# Fitting a minibinder to a DUF2344 protein

An arginine on a target loop, directly after a second arginine, was the most distinctive residue of this site. The target was a DUF2344 domain-containing protein from Chloroflexota, possibly a single domain of it, and the binder had 83 residues. All structures and binding effects described here were predicted, and none was measured.

Target sequence: MMEDNGGMNANYVQRLRLTFRKEGATRYIGHLDLALTLERSLNRAKIPIAYTQGFNKRPRMQLAAATPLGYLSECEMADIYLLEKMVPDAAKEQMMARMAPGIVVWRVEEVDLRAPALQTLTAVTDYTALLLDPVDLVALQQKIEALLAAESITRERRHKAYDLRPLVVTLSLAETDDSRAQINMRLTMRPGKTGRPDEVLRELDLDPMAARITRTAIELAEPDTQGK

Starting binder: NDDDIDEDELEEILDEVVMPLARIFPGFTPEQIKRVLEQNPDFKKRLIRTYKKYDENQEYDYKIEKKLSKLVKETYKLLKEAQ

Here is the predicted structure of the unmutated complex.
Amino acid sequence: MMEDNGGMNANYVQRLRLTFRKEGATRYIGHLDLALTLERSLNRAKIPIAYTQGFNKRPRMQLAAATPLGYLSECEMADIYLLEKMVPDAAKEQMMARMAPGIVVWRVEEVDLRAPALQTLTAVTDYTALLLDPVDLVALQQKIEALLAAESITRERRHKAYDLRPLVVTLSLAETDDSRAQINMRLTMRPGKTGRPDEVLRELDLDPMAARITRTAIELAEPDTQGK
Amino acid sequence: NDDDIDEDELEEILDEVVMPLARIFPGFTPEQIKRVLEQNPDFKKRLIRTYKKYDENQEYDYKIEKKLSKLVKETYKLLKEAQ
Repeated sequence: MMEDNGGMNANYVQRLRLTFRKEGATRYIGHLDLALTLERSLNRAKIPIAYTQGFNKRPRMQLAAATPLGYLSECEMADIYLLEKMVPDAAKEQMMARMAPGIVVWRVEEVDLRAPALQTLTAVTDYTALLLDPVDLVALQQKIEALLAAESITRERRHKAYDLRPLVVTLSLAETDDSRAQINMRLTMRPGKTGRPDEVLRELDLDPMAARITRTAIELAEPDTQGK
Repeated sequence: NDDDIDEDELEEILDEVVMPLARIFPGFTPEQIKRVLEQNPDFKKRLIRTYKKYDENQEYDYKIEKKLSKLVKETYKLLKEAQ
């Protein structure tokens, strides 16, 4: 028998969920080294992170999602496992004292050690797309309304057809303080059913490179509390 | 057939990856990035294959993200050398 599924079979005693944003001049580049950057920062801060066993030890860390290349993010999530219990607010203060520049952890909360893997809990993701070039706001609003009214929207990506429409939960147009157009998107983020902001923009006849895309929220599915 | 990125798919993914790289490296245009990658065909293929895996499912994968990060940093190095 390989394992005791009901018990703790490793040296960790606590699971913390970090919610954080990336800011600063290098925020695009930093998202690719996120796990490594967090690991180094946590070790520097003397946070007692647990590691996997075996030859290629890795920090016991789960991220909610990969950030698409070239996007900004205000709300990434990572679960870390600790060898010793810490008070969440104390852990937040301690890690931020040594955190790599450009990462701001703004929430730390304790999570049940047996909670599902973080990336299986994602349900929806919010994005903003700030349009960098002038656009016809009336025409764009009409395209947004047409997209939302459609029952299906067949697109092809890398030689595979799919339906975009069920991946779009909400979509709206706003104007920023500096009078640029901004598209606010709520998209599904579930295994096999993850909406892509760039595909929404292309459906609206917009070039994704002419937009600054920021992930502004990741919403997790609620744990089943109905007493099944 | 596990080695099949045909030439049309390679070109499509190349165009997909150079655009966000230009955003990451604001001192370089997509054309400049594409030119440097075309001048380094074995590296270009490694970058494209890794990017495809990174982007395909949008799931976090530690090994793929680490590999892509290394390739993106090497791309920047190649761009700087070409200036």

That arginine was R158. Together with target R157, it formed salt bridges to binder E16 and D55, and D55 also reached target R196. Elsewhere, binder helices 1 and 3 covered target L69, helix 4 lay against target L32, and the loop between helices 3 and 4 ran past target A66. Each round altered the best design so far, called the current lead.

## Round 1: Q58E/Y60R

Q58E/Y60R made the binder less likely to bind, by the model. Binder Q58 had shared a backbone hydrogen bond with target A66 and rested against T194, whereas glutamate only grazed T194. Binder Y60 had covered target L63 and A65, but arginine lay against Q119 instead. Binder E56 gained a salt bridge to target R158, while Y54 lost target L32.

A charged side chain plausibly suited the nonpolar patch poorly, though either substitution could have been responsible. The starting design remained the current lead.

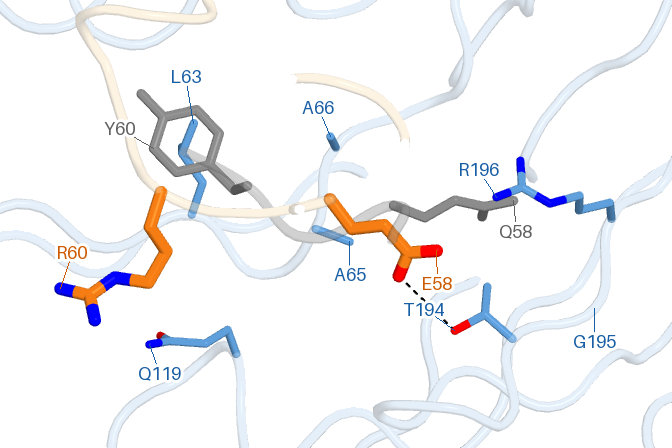
Q58E/Y60R near target L63, A65, A66, Q119 and T194, with old side chains in gray, new ones in orange and target residues in blue. Dashes in these pictures mark polar contacts in a single prediction; a bond that most other predictions lack is treated as absent in the text.

## Round 2: V17L/E65A

With V17L/E65A, the model rated binding more likely. Binder position 17 only brushed target L69, as either valine or leucine. In helix 4, E65 had rested on target L32, and alanine made no lasting contact. Binder F25 and P26 picked up target I29 and T26, and Q58 gained a hydrogen bond to target T194. Binder S69 and K73 lost their polar bonds to target D33.

Removing a carboxylate from beside a leucine may have helped, and alanine favors helices, but neither substitution was tested alone. This design became the current lead.

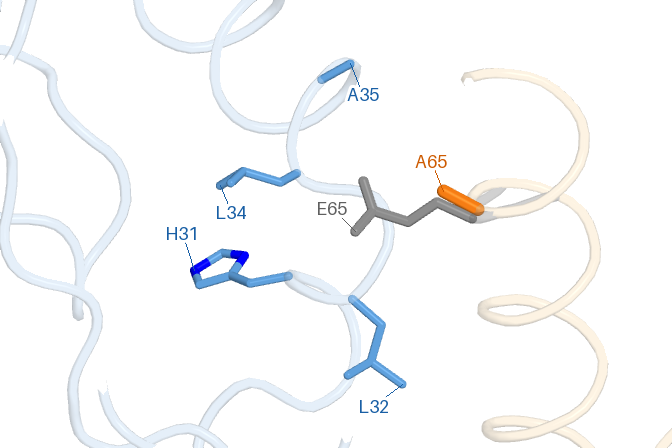
E65A beside target H31, L32, L34 and A35.

## Round 3: D55W/V72Y

D55W/V72Y left the binder far less likely to bind, and the model could not place it reliably. Binder D55 had bridged target R157, R158 and R196, while V72 had sat against target L32. Tryptophan removed the complementary charge, and both replacements added bulk, so lost attraction and crowding were both possible causes. The pair was discarded.

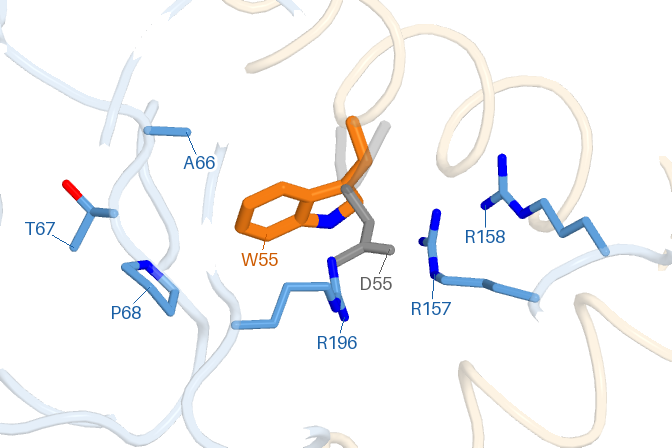
D55W near target R157, R158 and R196.

## Round 4: D55K/E59I

Predicted binding also became much less likely with D55K/E59I. In place of the aspartate's salt bridges, binder K55 put a positive charge near target R157 and R158. Binder E12 lost its hold on R158 too. Isoleucine at binder position 59 kept the glutamate's contact with target Q119.

Both replacements of D55 had removed its negative charge and accompanied large setbacks, suggesting that the arginine cluster needed an acidic partner. The current lead stood.

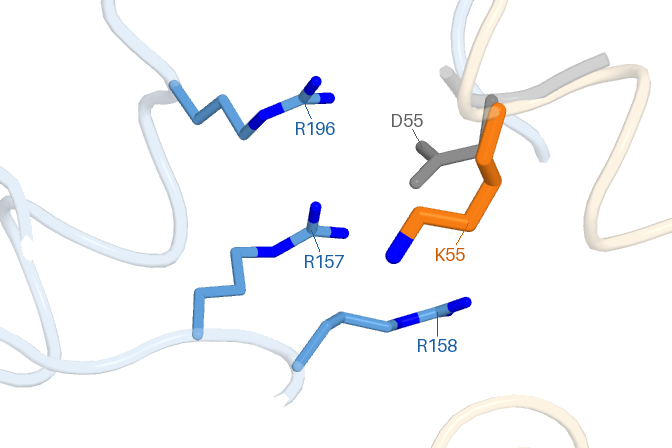
D55K facing target R157, R158 and R196.

## Round 5: Q58K/Y76F

The model found Q58K/Y76F about as likely to bind as the current lead. Unlike the earlier glutamate, binder K58 preserved the backbone bond to target A66. It exchanged hydrogen bonds with target R190 and T194 for others with Q119 and T122. Binder Y76 had touched target I29, which phenylalanine did not do consistently. The trades brought no net benefit and were not kept.

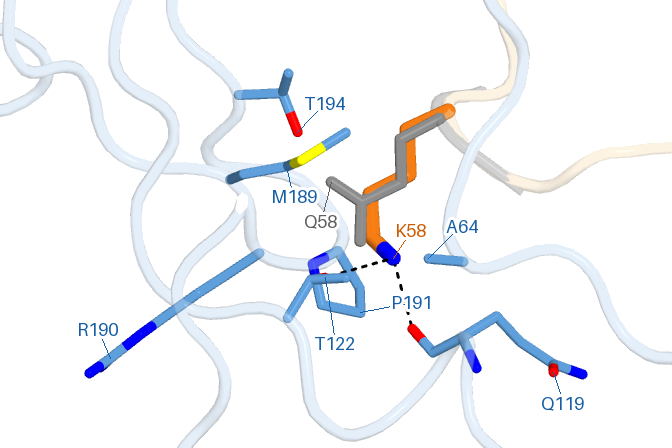
Q58K among target Q119, T122, M189, R190, P191 and T194.

## Round 6: E9R/A22Q

E9R/A22Q left the predicted likelihood of binding essentially unchanged. Binder E9 had only skimmed target R158 and H159, and arginine settled against H159. Glutamine at binder position 22 lost the alanine's faint contact with target M209. Binder E12 shifted its hydrogen bond from target R158 to H159. The tolerance of a positive charge suggested that position 9 was peripheral to the cluster. Neither substitution was retained.

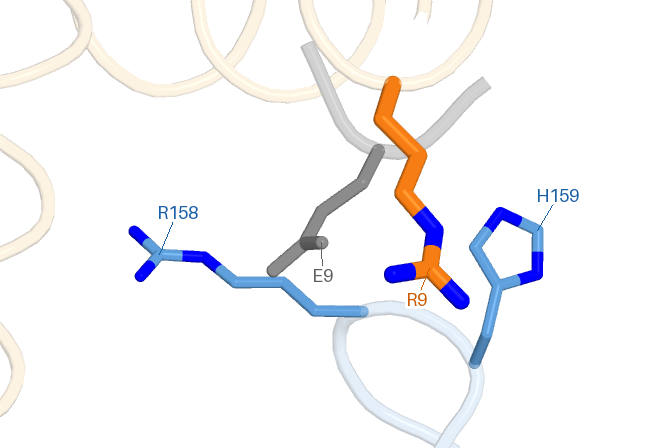
E9R beside target R158 and H159.

## Round 7: P20G/E59Q

P20G/E59Q was more likely to bind, by the model. Binder P20 had rested on target L69, while glycine only grazed L69 and G70. Binder Q59 lightly touched target A66, Q119 and P191, where glutamate had leaned on Q119. Although both positions made lighter contact, binder L21 now reached target L69 and M19 reached target P208.

Removing proline may have let helix 1 settle differently, but the loss of charge at position 59 could also have contributed. Both substitutions entered the current lead.

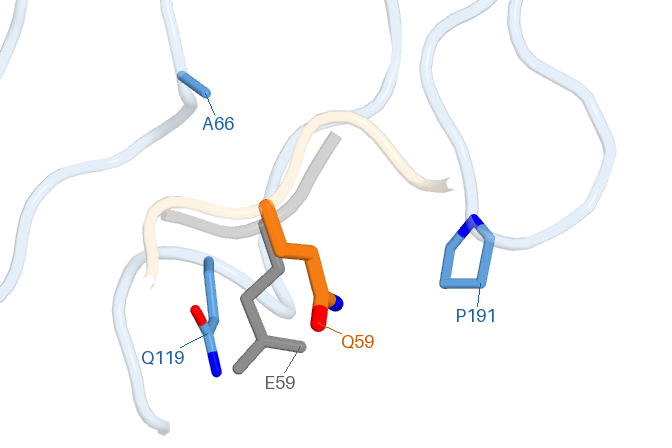
E59Q near target A66, Q119 and P191.

## Round 8: E9R/Y62W

For E9R/Y62W, binding looked neither more nor less likely to the model. This time binder R9 lay along target R158. Binder Y62 had touched target A35 and R58, and tryptophan kept only R58. Aromatic rings can lie against arginine, but the larger ring brought no evident advantage, and the pair was set aside.

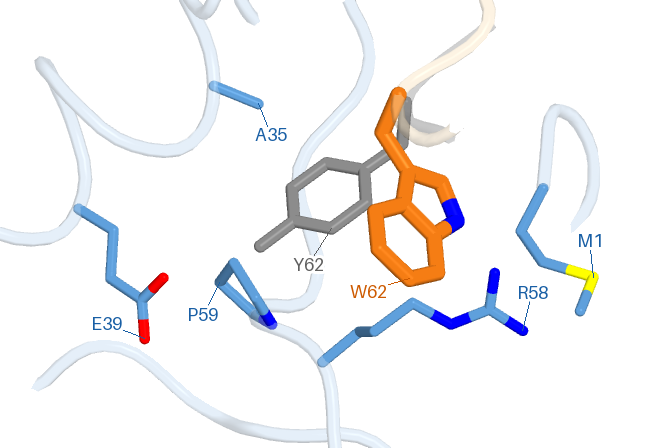
Y62W near target A35, E39, R58 and P59.

## Round 9: E9S/E56D

E9S/E56D made no appreciable difference to the modelled chance of binding. Binder S9 stayed at the fringe of target R158 and H159. Binder E56 had brushed target R196, whereas the shorter aspartate formed a salt bridge with R158. That arginine already had acidic partners, so another may have added little. The current lead was unchanged.

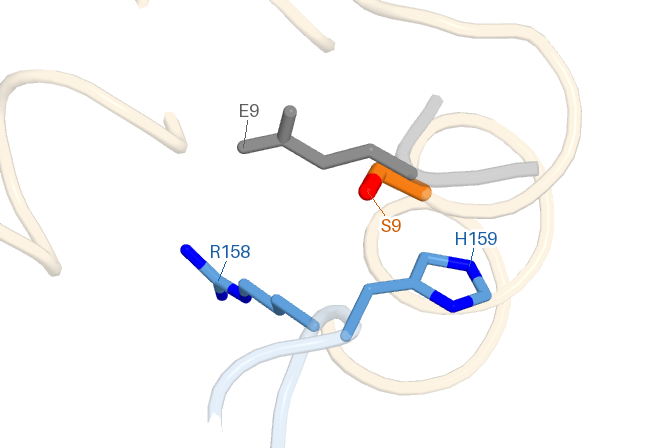
E9S next to target R158 and H159.

## Round 10: E9D/F25M

By the model, E9D/F25M was roughly as likely to bind as the current lead. Binder D9 came closer than glutamate had, touching target R158 and hydrogen-bonding to H159. Binder F25 had no persistent partner in the current lead, and methionine reached target I29. The contacts did not explain why these additions brought no gain. Neither was carried forward.

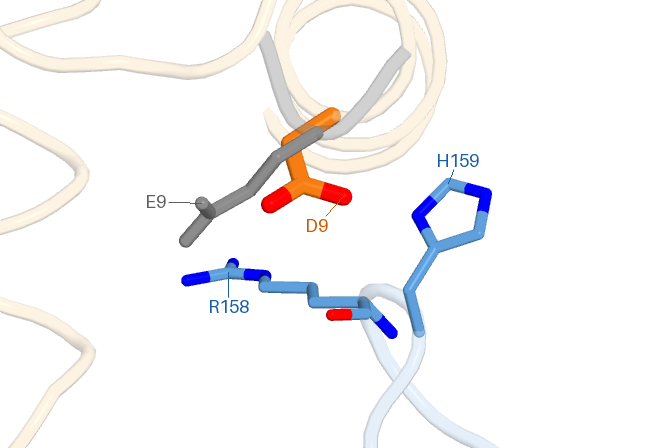
E9D alongside target R158 and H159.

## Round 11: E56D/Q59K

The predicted odds of binding held steady with E56D/Q59K. Binder D56 again bridged to target R158, and K59, like glutamine, only skimmed target A66 and Q119. Binder Y62 gained a hydrogen bond to target R58 but lost A35. Position 59 seemed too loosely engaged to object to a positive charge. The current lead stayed.

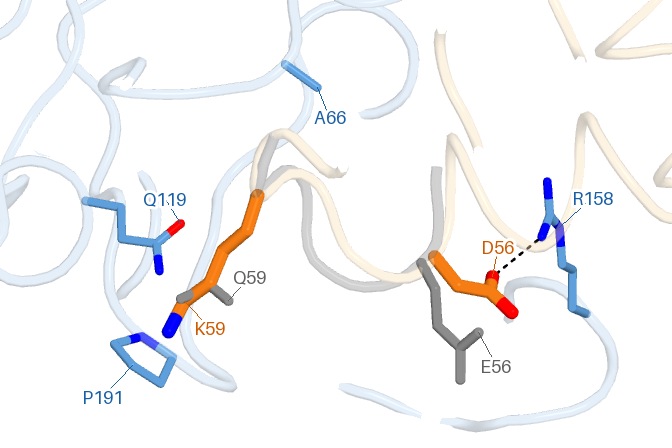
Q59K and E56D with target A66, Q119, R158 and P191.

## Round 12: E9L/K66Y

E9L/K66Y was no more likely to bind by the model, and no less. Binder L9 rested against target R158, and Y66 lay on target D33, which lysine had only brushed. Binder Y62 lost target A35. Basic, acidic, polar and nonpolar residues had now all been tolerated at position 9. This pair was also dropped.

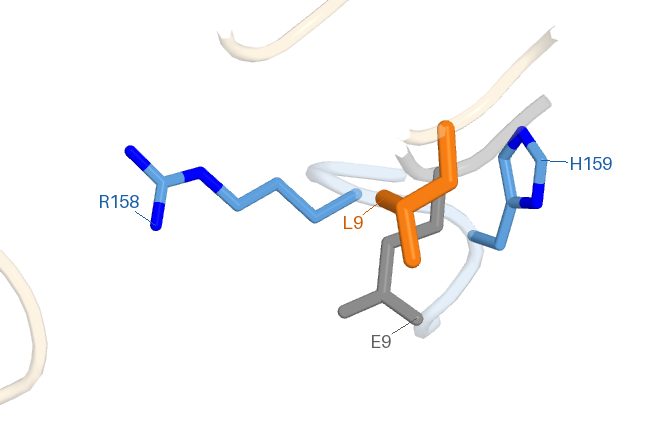
E9L near target R158 and H159.

## Round 13: R23Y/Y51W

R23Y/Y51W made binding far less likely in the model. In the current lead, binder R23 touched target G70, formed a salt bridge with D198 and hydrogen-bonded to the backbone of P208. Tyrosine kept only the G70 contact. Binder W51 still covered target L69, as tyrosine had. Along helix 1, E12 lost target R158 and M19 lost target P208.

Arginine's long, charged side chain probably anchored this helix, although the bulkier W51 may also have disturbed the fit. The pair was rejected.

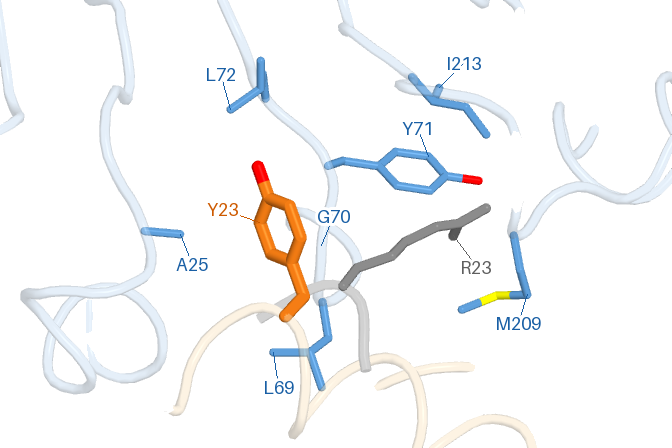
R23Y near target L69, G70, Y71, M209 and I213.

## Round 14: E16Q/Y60I

The model put the chance of binding for E16Q/Y60I about level with the current lead's. Binder Q16 replaced the salt bridges to target R157 and R158 with hydrogen bonds. Isoleucine at binder position 60 lost the tyrosine's hydrogen bonds to the backbone of target L34 and A35, but kept L63 and A66 and added Q119.

Alongside the earlier arginine, this suggested that nonpolar character mattered more at position 60 than the ring or hydroxyl. Neither substitution was adopted.

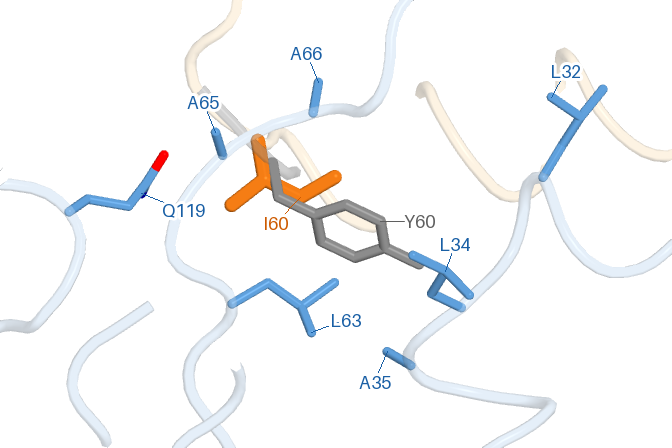
Y60I among target L34, A35, L63, A66 and Q119.

## Round 15: L10E/Y62H

With L10E/Y62H, binding remained about equally likely by the model. Binder position 10 had no regular target contact before or after. Binder H62 gave up target A35 but stayed against R58 and hydrogen-bonded to it. Every ring tried here had kept that arginine contact, perhaps explaining the tolerance. The current lead was retained.

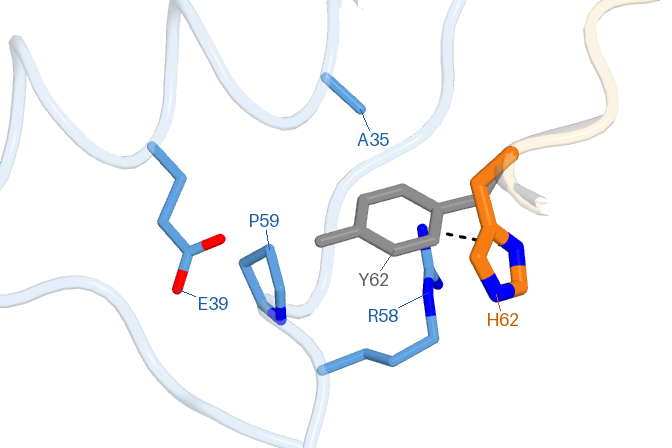
Y62H near target A35, E39, R58 and P59.

## The resulting design

The best design came from round 7 and carried V17L/P20G/E59Q/E65A. By the model, it was far more likely to bind than the starting design, and its interface was predicted with confidence.

Final binder: NDDDIDEDELEEILDELVMGLARIFPGFTPEQIKRVLEQNPDFKKRLIRTYKKYDENQQYDYKIAKKLSKLVKETYKLLKEAQ

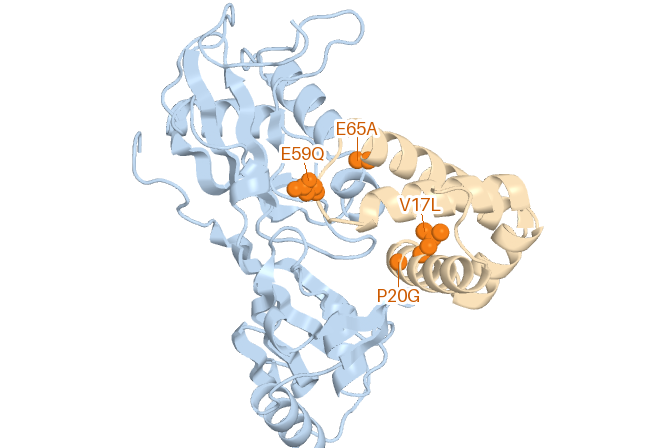
The whole final complex, with the target in pale blue, the binder in pale orange and side chains that differ from the start as orange spheres.

## What this target wants

The predictions favored charge pairing at two binder positions: aspartate at 55, facing target R157, R158 and R196, and arginine at 23, reaching target D198 and the P208 backbone. Binder position 16 accepted either glutamate or glutamine as a partner for R157 and R158.

Between these anchors and along helix 4, the favored design offered nonpolar surface. Binder L21, I24 and Y51 covered target L69, while Y54, L68 and V72 covered target L32. In the binder loop, the predictions favored keeping the backbone bond from position 58 to target A66, with tyrosine or isoleucine at 60 against target L63. Various rings served at binder position 62, and position 9 showed no preference.

The predictions argued against a bulky or positive residue at 55, replacing R23 with tyrosine, and combining an acid at 58 with arginine at 60. Both gains came from pairs that removed a glutamate, and extra peripheral contacts brought no further benefit. Because substitutions always came in pairs, each single-position preference remained an inference.